User: I have a nanobody designed against a glutaredoxin from Eubacteriales, with both chains numbered sequentially.

Target: MEIILFEYPGCPYCRQAERIIKQLKEEHPEYQNIEITVIDEVEHPEIADQYQYYYTPCFFKDRTKLYEADPSWSEGEVKEKLNRMFQELAK

Starting design: EVQLVESGGGLVQPGGSLRLSCAASGFTLDIYPMAWFRQAPGKEREGVSGIDSRDGNTYYADSVKGRFTISSDNAKNTVYLQMNSLRPEDTAVYYCARPKRHVHDLLNPRYMSYWGKGTLVTVSS

Predicted structure:
Amino acid sequence: MEIILFEYPGCPYCRQAERIIKQLKEEHPEYQNIEITVIDEVEHPEIADQYQYYYTPCFFKDRTKLYEADPSWSEGEVKEKLNRMFQELAK
Amino acid sequence: EVQLVESGGGLVQPGGSLRLSCAASGFTLDIYPMAWFRQAPGKEREGVSGIDSRDGNTYYADSVKGRFTISSDNAKNTVYLQMNSLRPEDTAVYYCARPKRHVHDLLNPRYMSYWGKGTLVTVSS
Repeated sequence: MEIILFEYPGCPYCRQAERIIKQLKEEHPEYQNIEITVIDEVEHPEIADQYQYYYTPCFFKDRTKLYEADPSWSEGEVKEKLNRMFQELAK
Repeated sequence: EVQLVESGGGLVQPGGSLRLSCAASGFTLDIYPMAWFRQAPGKEREGVSGIDSRDGNTYYADSVKGRFTISSDNAKNTVYLQMNSLRPEDTAVYYCARPKRHVHDLLNPRYMSYWGKGTLVTVSS
């Protein structure tokens, strides 16, 4: 099983999520073992084009979307949703 | 197949107006954003205006704010650029373009994947 994150360096929501994931892993030792493969969708469109998504960051497990960013979410909502994703992955 | 076809360019006097159209096929505008770019002779292609129908946002380069208006007619799958108060420095080939996915900067040509053929706008006395 592989967890893939689609993102790109200039994406503000991707930088926000990166900070929050660091916090979550510090707060939850059980998340430390979750390995995420980061794909830059701008540099690797041939990989990104195989998946169906619109906003970044976007997480998949195999071909199933786990999380897709929404510009309307507050930082607290982003953290809540990322935490739920990590809770499921840690089981 | 994604296709973008610009029209509406021409010769206009300073202070005049033109309306450009970009007819899109192979996708729907209610899903994907679109942007206008321009390239003057000897210059790099620059972002002019963008529209993202999914979130309702429009974007403008500082040099065109208040003079240009971007809009879409999703039923016709067409994006428009209304250009008012035109100046000689607006002379350029105008292109419409689309990225593959959402990007935070719709006016950056690096993020565009599909381009039209362009339409020439000349602003001259």

How does it sit?

Expert: All structures and binding effects here are computed rather than measured. The binder leads with CDR3. Its Lys100 and Arg101 form salt bridges with target Asp49, and Arg101 also reaches target Glu41, Ala48, Tyr53 and Tyr54. Binder His102 lies against target Tyr54 and Tyr55, His104 meets target Tyr8, Gly10 and Pro12, and Tyr111 covers target Tyr8 and Val42. From CDR1 and CDR2, Pro33 and Arg54 also contact target Tyr54.

User: How is binding affected by Val103His with Tyr111Ile in the binder?

Expert: It isn't, really, in the prediction. His103 rests against target Tyr8, which valine only grazes, but Ile111 gives up the tyrosine's contact there and just brushes target Val42. Gain and loss may cancel. The starting design remains the incumbent, the best so far, on which each mutant is built.

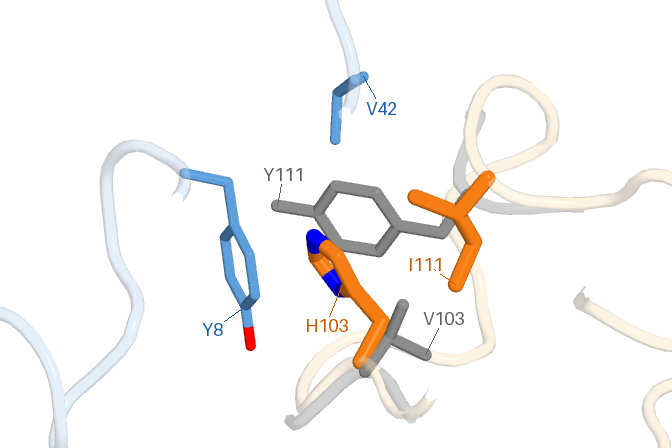
Val103His and Tyr111Ile near target Tyr8 and Val42, with old side chains gray, new ones orange and target residues blue. Dashes in these pictures mark polar contacts in a single prediction; the discussion ignores those that don't recur across predictions.

User: Were the binder to carry Arg101Met and His104Val, how would it fare?

Expert: Likely far worse than the incumbent, with no reliable pose predicted. Methionine cannot form arginine's salt bridges to target Glu41 and Asp49, and valine's side chain cannot hydrogen-bond to target Tyr8 or Gly10. Either change could be responsible.

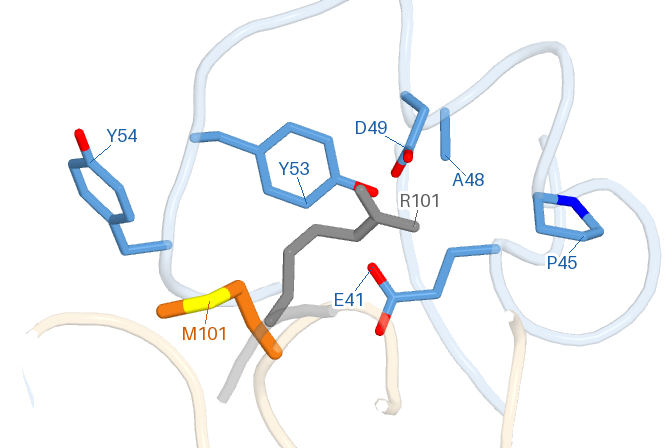
Arg101Met with target Glu41, Asp49, Tyr53 and Tyr54.

User: Summarise the binding consequence of Arg54Ala.

Expert: Essentially unaltered predicted binding, so the incumbent stays. The binder loses arginine's contacts with target Tyr54 and Tyr55, and Pro33 slips off that Tyr54, while binder Arg110 picks up target Val42. This CDR2 arginine appears dispensable.

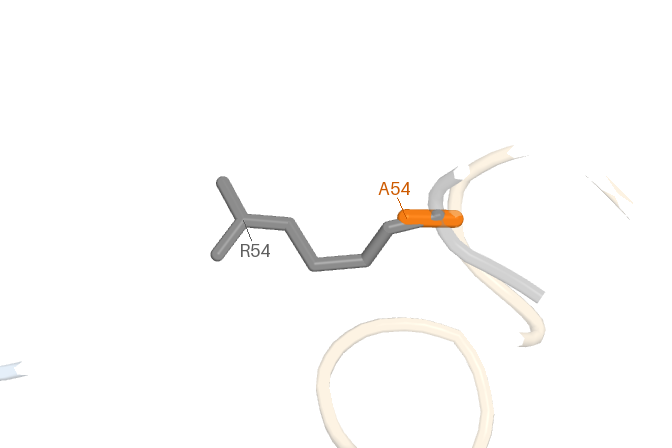
Arg54Ala, with the old binder laid onto the new pose and no target residue near enough to draw.

User: Is His102Lys an upgrade?

Expert: No, a large predicted downgrade, with no trustworthy placement. Histidine lies against target Tyr54 and Tyr55 and makes a backbone-to-backbone hydrogen bond with the former. Lysine has the same backbone, so the likely problem is a flexible, charged chain replacing a compact ring.

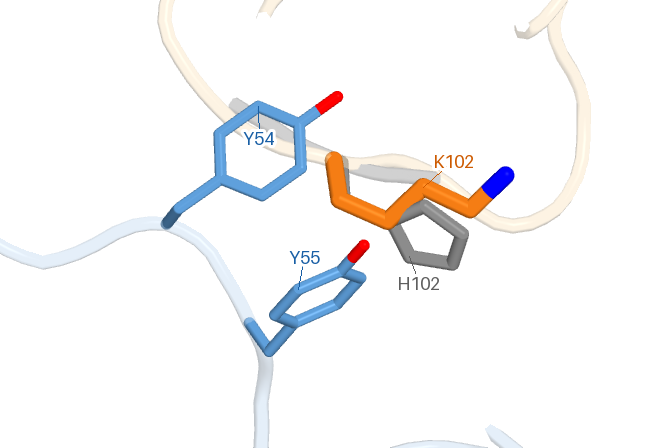
His102Lys beside target Tyr54 and Tyr55.

User: What does Arg101Ala alone do to binding?

Expert: It weakens predicted binding severely, and the pose becomes uncertain. Alanine offers neither the charge for target Glu41 and Asp49 nor the reach to target Ala48, Tyr53 and Tyr54. This single change suggests that the arginine is an anchor.

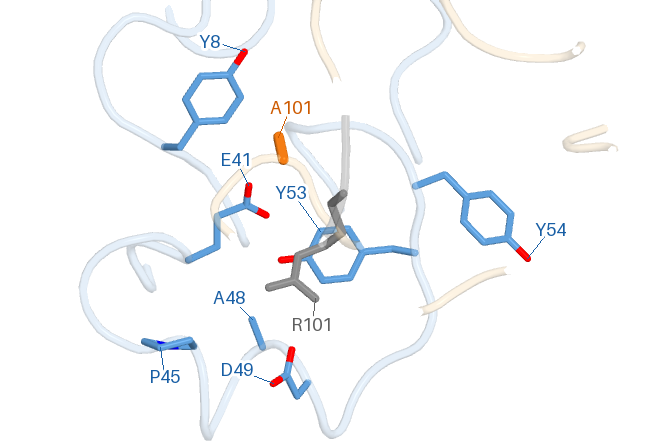
Arg101Ala with target Glu41, Ala48, Asp49, Tyr53 and Tyr54.

User: How would a mutant with Pro33Asp and His102Tyr compare?

Expert: Likely far worse, with no dependable model of the complex. Both original residues contact target Tyr54. Aspartate puts a charge beside that ring, and tyrosine may be too long for the histidine's place, but their effects cannot be separated.

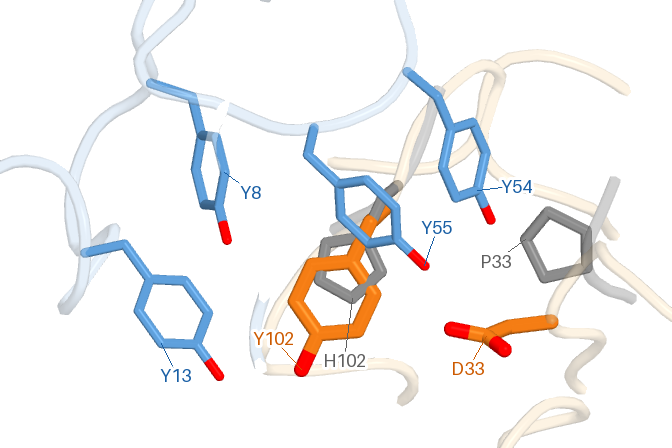
Pro33Asp and His102Tyr with target Tyr8, Tyr13, Tyr54 and Tyr55.

User: Sum up the effect of Tyr111Trp.

Expert: Greatly reduced predicted binding, and no convincing pose. Tyrosine fits against target Tyr8 and Val42. Since the smaller isoleucine is tolerated, at least alongside His103, tryptophan's bulk is a plausible cause.

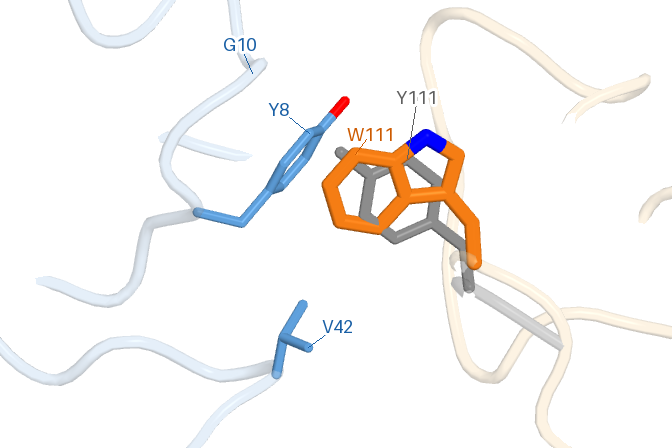
Tyr111Trp near target Tyr8, Gly10 and Val42.

User: Is Tyr32Val with Val103Ile an upgrade?

Expert: Yes, a predicted upgrade, and the new incumbent. Isoleucine's extra carbon turns a glancing touch on target Tyr8 into proper packing. Val32 skims target Tyr54, whereas the old tyrosine has no lasting contact, and binder Arg101 leaves that ring. Better nonpolar fit may explain the gain, though neither change can claim it alone.

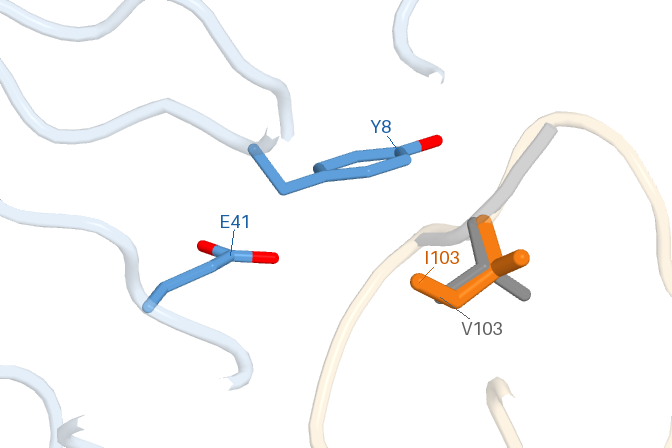
Val103Ile with target Tyr8 and Glu41.

User: How does binding respond to Asp52Asn with Arg54Tyr?

Expert: Negatively, by prediction. In the incumbent, binder Asp52 hydrogen-bonds to target Tyr54 and binder Arg54 leans on it, and neither replacement holds a contact. Binder Arg101 regains that ring, but Pro33 loses it and His104 stops packing against target Tyr8. Given the tolerance for alanine at binder position 54, losing the aspartate is the likelier cause.

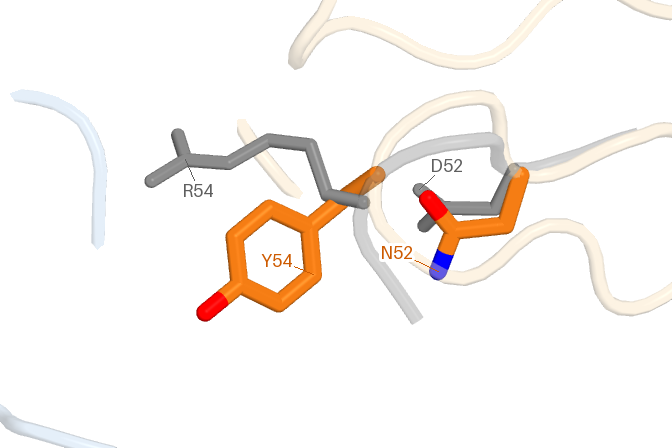
Asp52Asn and Arg54Tyr, with the old binder overlaid on the new pose and no target residue close enough to show.

User: Were the binder to carry Lys100Arg, how would it do?

Expert: Likely better, so this mutant becomes the incumbent. Arginine keeps lysine's contact with target Pro45 and its salt bridge to target Asp49, while binder Arg101 returns to target Tyr54. The flat guanidinium group may pair better with the carboxylate, though the contacts themselves differ little.

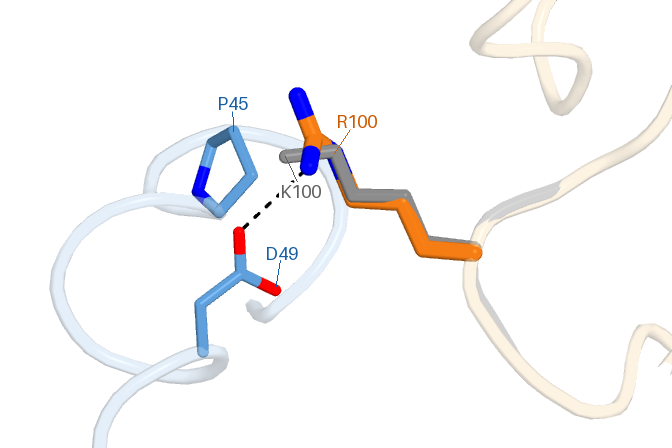
Lys100Arg with target Pro45 and Asp49.

User: Summarise what Arg110Pro does.

Expert: Reduced predicted binding. The incumbent's Arg110 forms a salt bridge with target Glu43, whereas proline merely grazes target Val42. The lost charge may matter, as may proline's constraint on the CDR3 backbone.

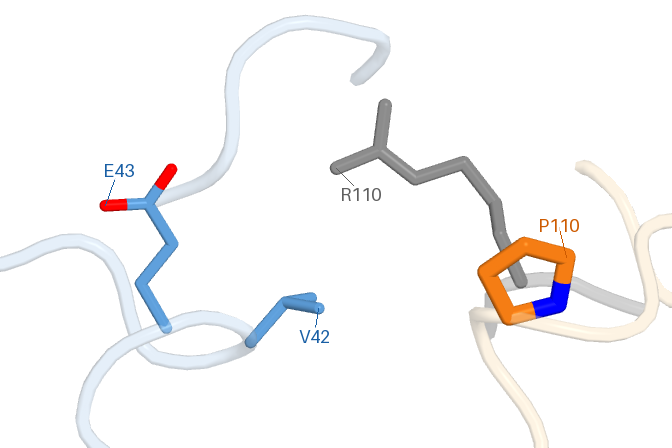
Arg110Pro near target Val42 and Glu43.

User: Is His102Arg with Ile103Pro an upgrade?

Expert: No, a steep predicted downgrade, without a credible pose. Arginine, like lysine, replaces the ring beside target Tyr54 and Tyr55 with a long cation. Proline removes the isoleucine lying on target Tyr8 and may distort the loop. Either could suffice.

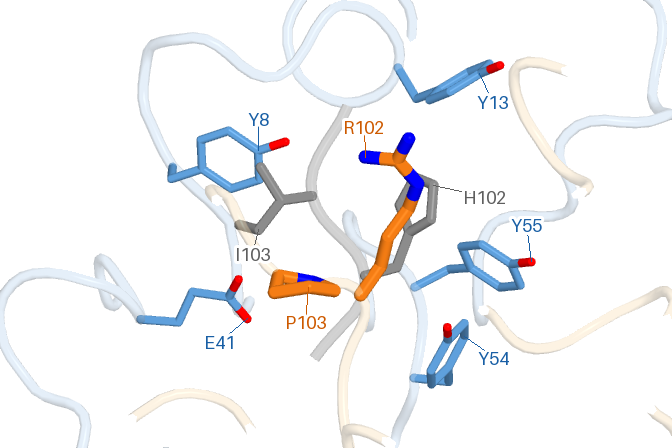
His102Arg and Ile103Pro with target Tyr8, Tyr54 and Tyr55.

User: How is binding affected by His104Trp?

Expert: Positively, in the prediction, making this the incumbent. Tryptophan keeps the backbone hydrogen bond to target Tyr8 and the packing against Tyr8 and Pro12. It gives up histidine's side-chain bond to Tyr8 and its hold on Gly10, but reaches target Cys11, Tyr13, Tyr55 and Pro71 and hydrogen-bonds to target Thr56. The larger ring seems to fill a pocket that histidine only partly occupies.

Elsewhere, binder Asp52 settles against target Tyr54 as Pro33 eases away, and binder Asp55 hydrogen-bonds to target Tyr55. Binder Arg101 loses its bond to target Tyr53, and its salt bridge with target Glu41 becomes simple packing.

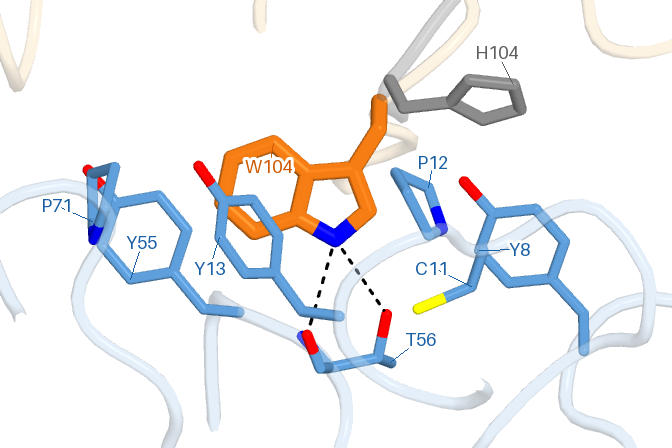
His104Trp among target Tyr8, Cys11, Pro12, Tyr13, Tyr55, Thr56 and Pro71.

User: How would the binder fare with Asp52Ile?

Expert: Likely far worse than the incumbent. Aspartate both touches and hydrogen-bonds to target Tyr54, while isoleucine only brushes target Tyr54 and Tyr55. Binder Arg54 gains contact with that Tyr55, apparently too little to replace the polar bond.

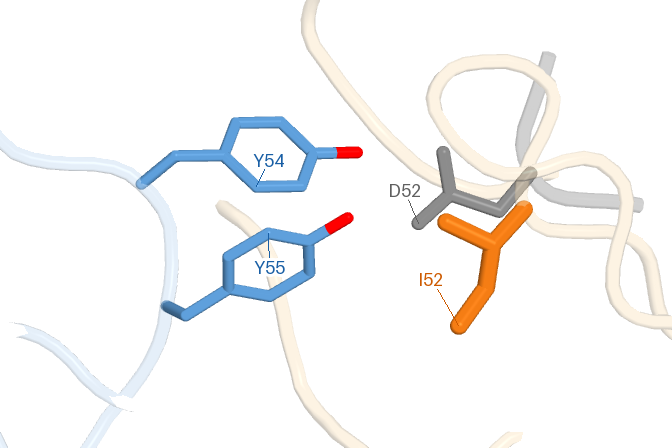
Asp52Ile beside target Tyr54 and Tyr55.

User: Sum up the consequence of Ile31Leu.

Expert: About the same predicted binding, so the incumbent stands. Both isomers make only faint contact with target Tyr54, so their different branching probably matters little at this edge of the interface.

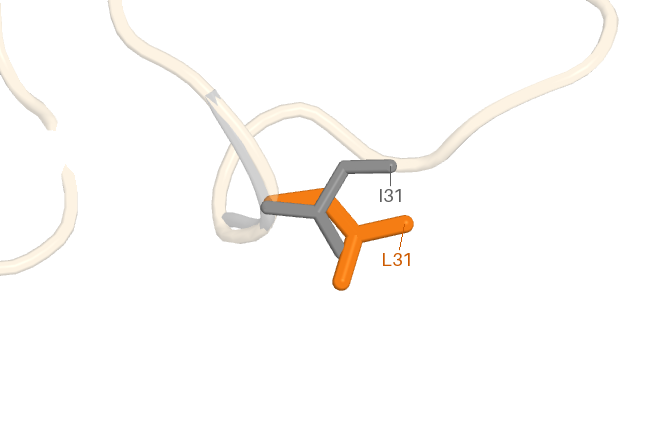
Ile31Leu, with no target residue near enough to draw.

User: Is Pro33Gly an upgrade?

Expert: No, a large predicted downgrade. Proline now only skims target Tyr54, and glycine has no lasting contact. However, binder Asp52 also stops packing against that ring, and binder Asp55 loses its bond to target Tyr55. Proline's rigidity may help hold the neighbouring CDR2 in place.

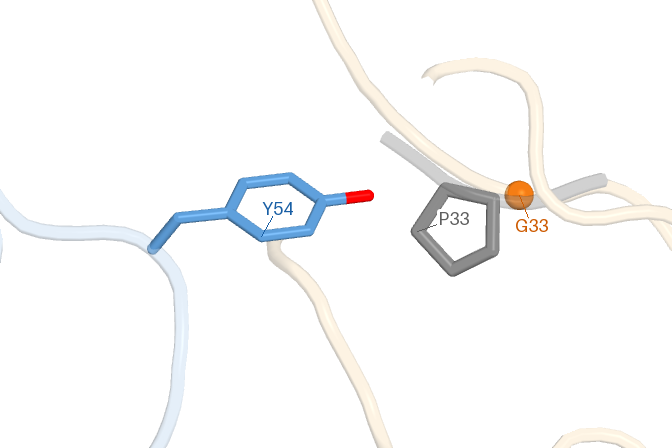
Pro33Gly near target Tyr54.

User: What happens to binding with Asp52Trp and Arg110Leu?

Expert: It is predicted to fall sharply. Trp52 abandons target Tyr54 to lie against and hydrogen-bond with target Tyr55, and binder Arg101 gains a bond to target Ala48's backbone. At binder position 110, neither residue holds a contact in this comparison. That points tentatively to position 52, where every replacement loses the bond to target Tyr54.

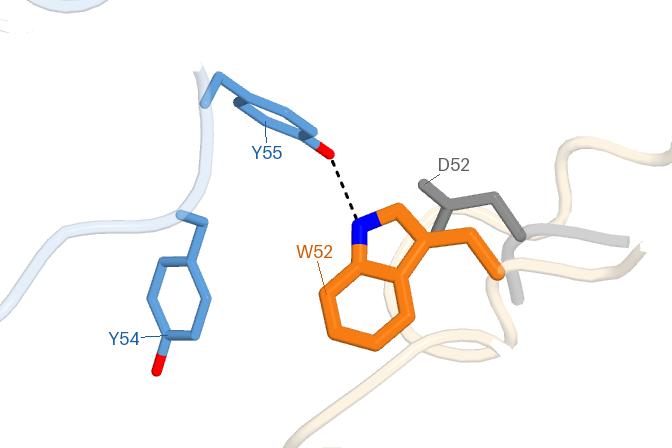
Asp52Trp with target Tyr54 and Tyr55.

User: Were the binder to carry Val32Trp and Asn57Val, how would it compare?

Expert: Likely far worse. Trp32 grazes target Tyr54 just as valine does, and Val57 loses asparagine's light touch on target Pro71. Binder Asp52 stops packing against target Tyr54, although Ile31 gains a backbone hydrogen bond to it and Arg101 recovers its salt bridge with target Glu41. These mixed shifts don't explain so large a drop.

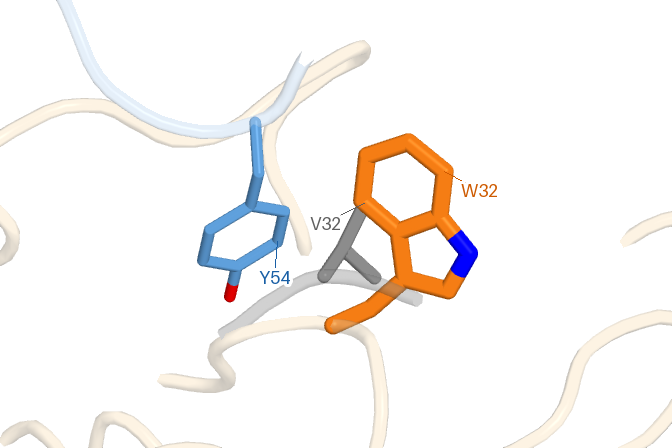
Val32Trp near target Tyr54.

User: Which design comes out best overall?

Expert: The one carrying Tyr32Val, Lys100Arg, Val103Ile and His104Trp. It is predicted to bind far better than the start, with a confidently modelled interface.

Final design: EVQLVESGGGLVQPGGSLRLSCAASGFTLDIVPMAWFRQAPGKEREGVSGIDSRDGNTYYADSVKGRFTISSDNAKNTVYLQMNSLRPEDTAVYYCARPRRHIWDLLNPRYMSYWGKGTLVTVSS

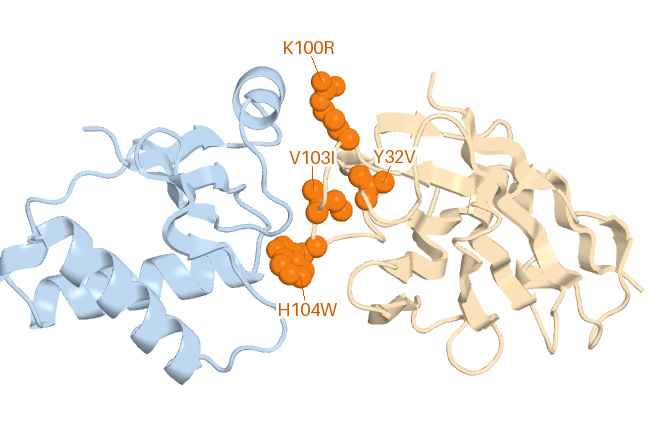
The whole final complex, with the target pale blue, the binder pale orange and side chains that differ from the start as orange spheres.

User: What does this target want from a binder?

Expert: The predictions favor a CDR3 that combines positive charge with well-fitted rings. Arginines at binder positions 100 and 101 suit target Asp49, and His102 suits target Tyr54 and Tyr55. Tryptophan at 104 fills the pocket stretching from target Tyr8 to Thr56 and Pro71. Binder Tyr111 covers target Tyr8 and Val42, and Ile103 adds nonpolar contact with that Tyr8, though its benefit is seen only together with Val32.

Outside CDR3, they favor Asp52 as a hydrogen-bond partner for target Tyr54, with Pro33 as its likely support. Binder positions 31 and 54 look more forgiving.

They disfavor stripping the binder's Arg101 or Asp52 of its charged side chain, a long cation at 102, glycine at 33 and proline at 110. Bulk needs room: tryptophan improves predicted binding at 104 but greatly reduces it at 111.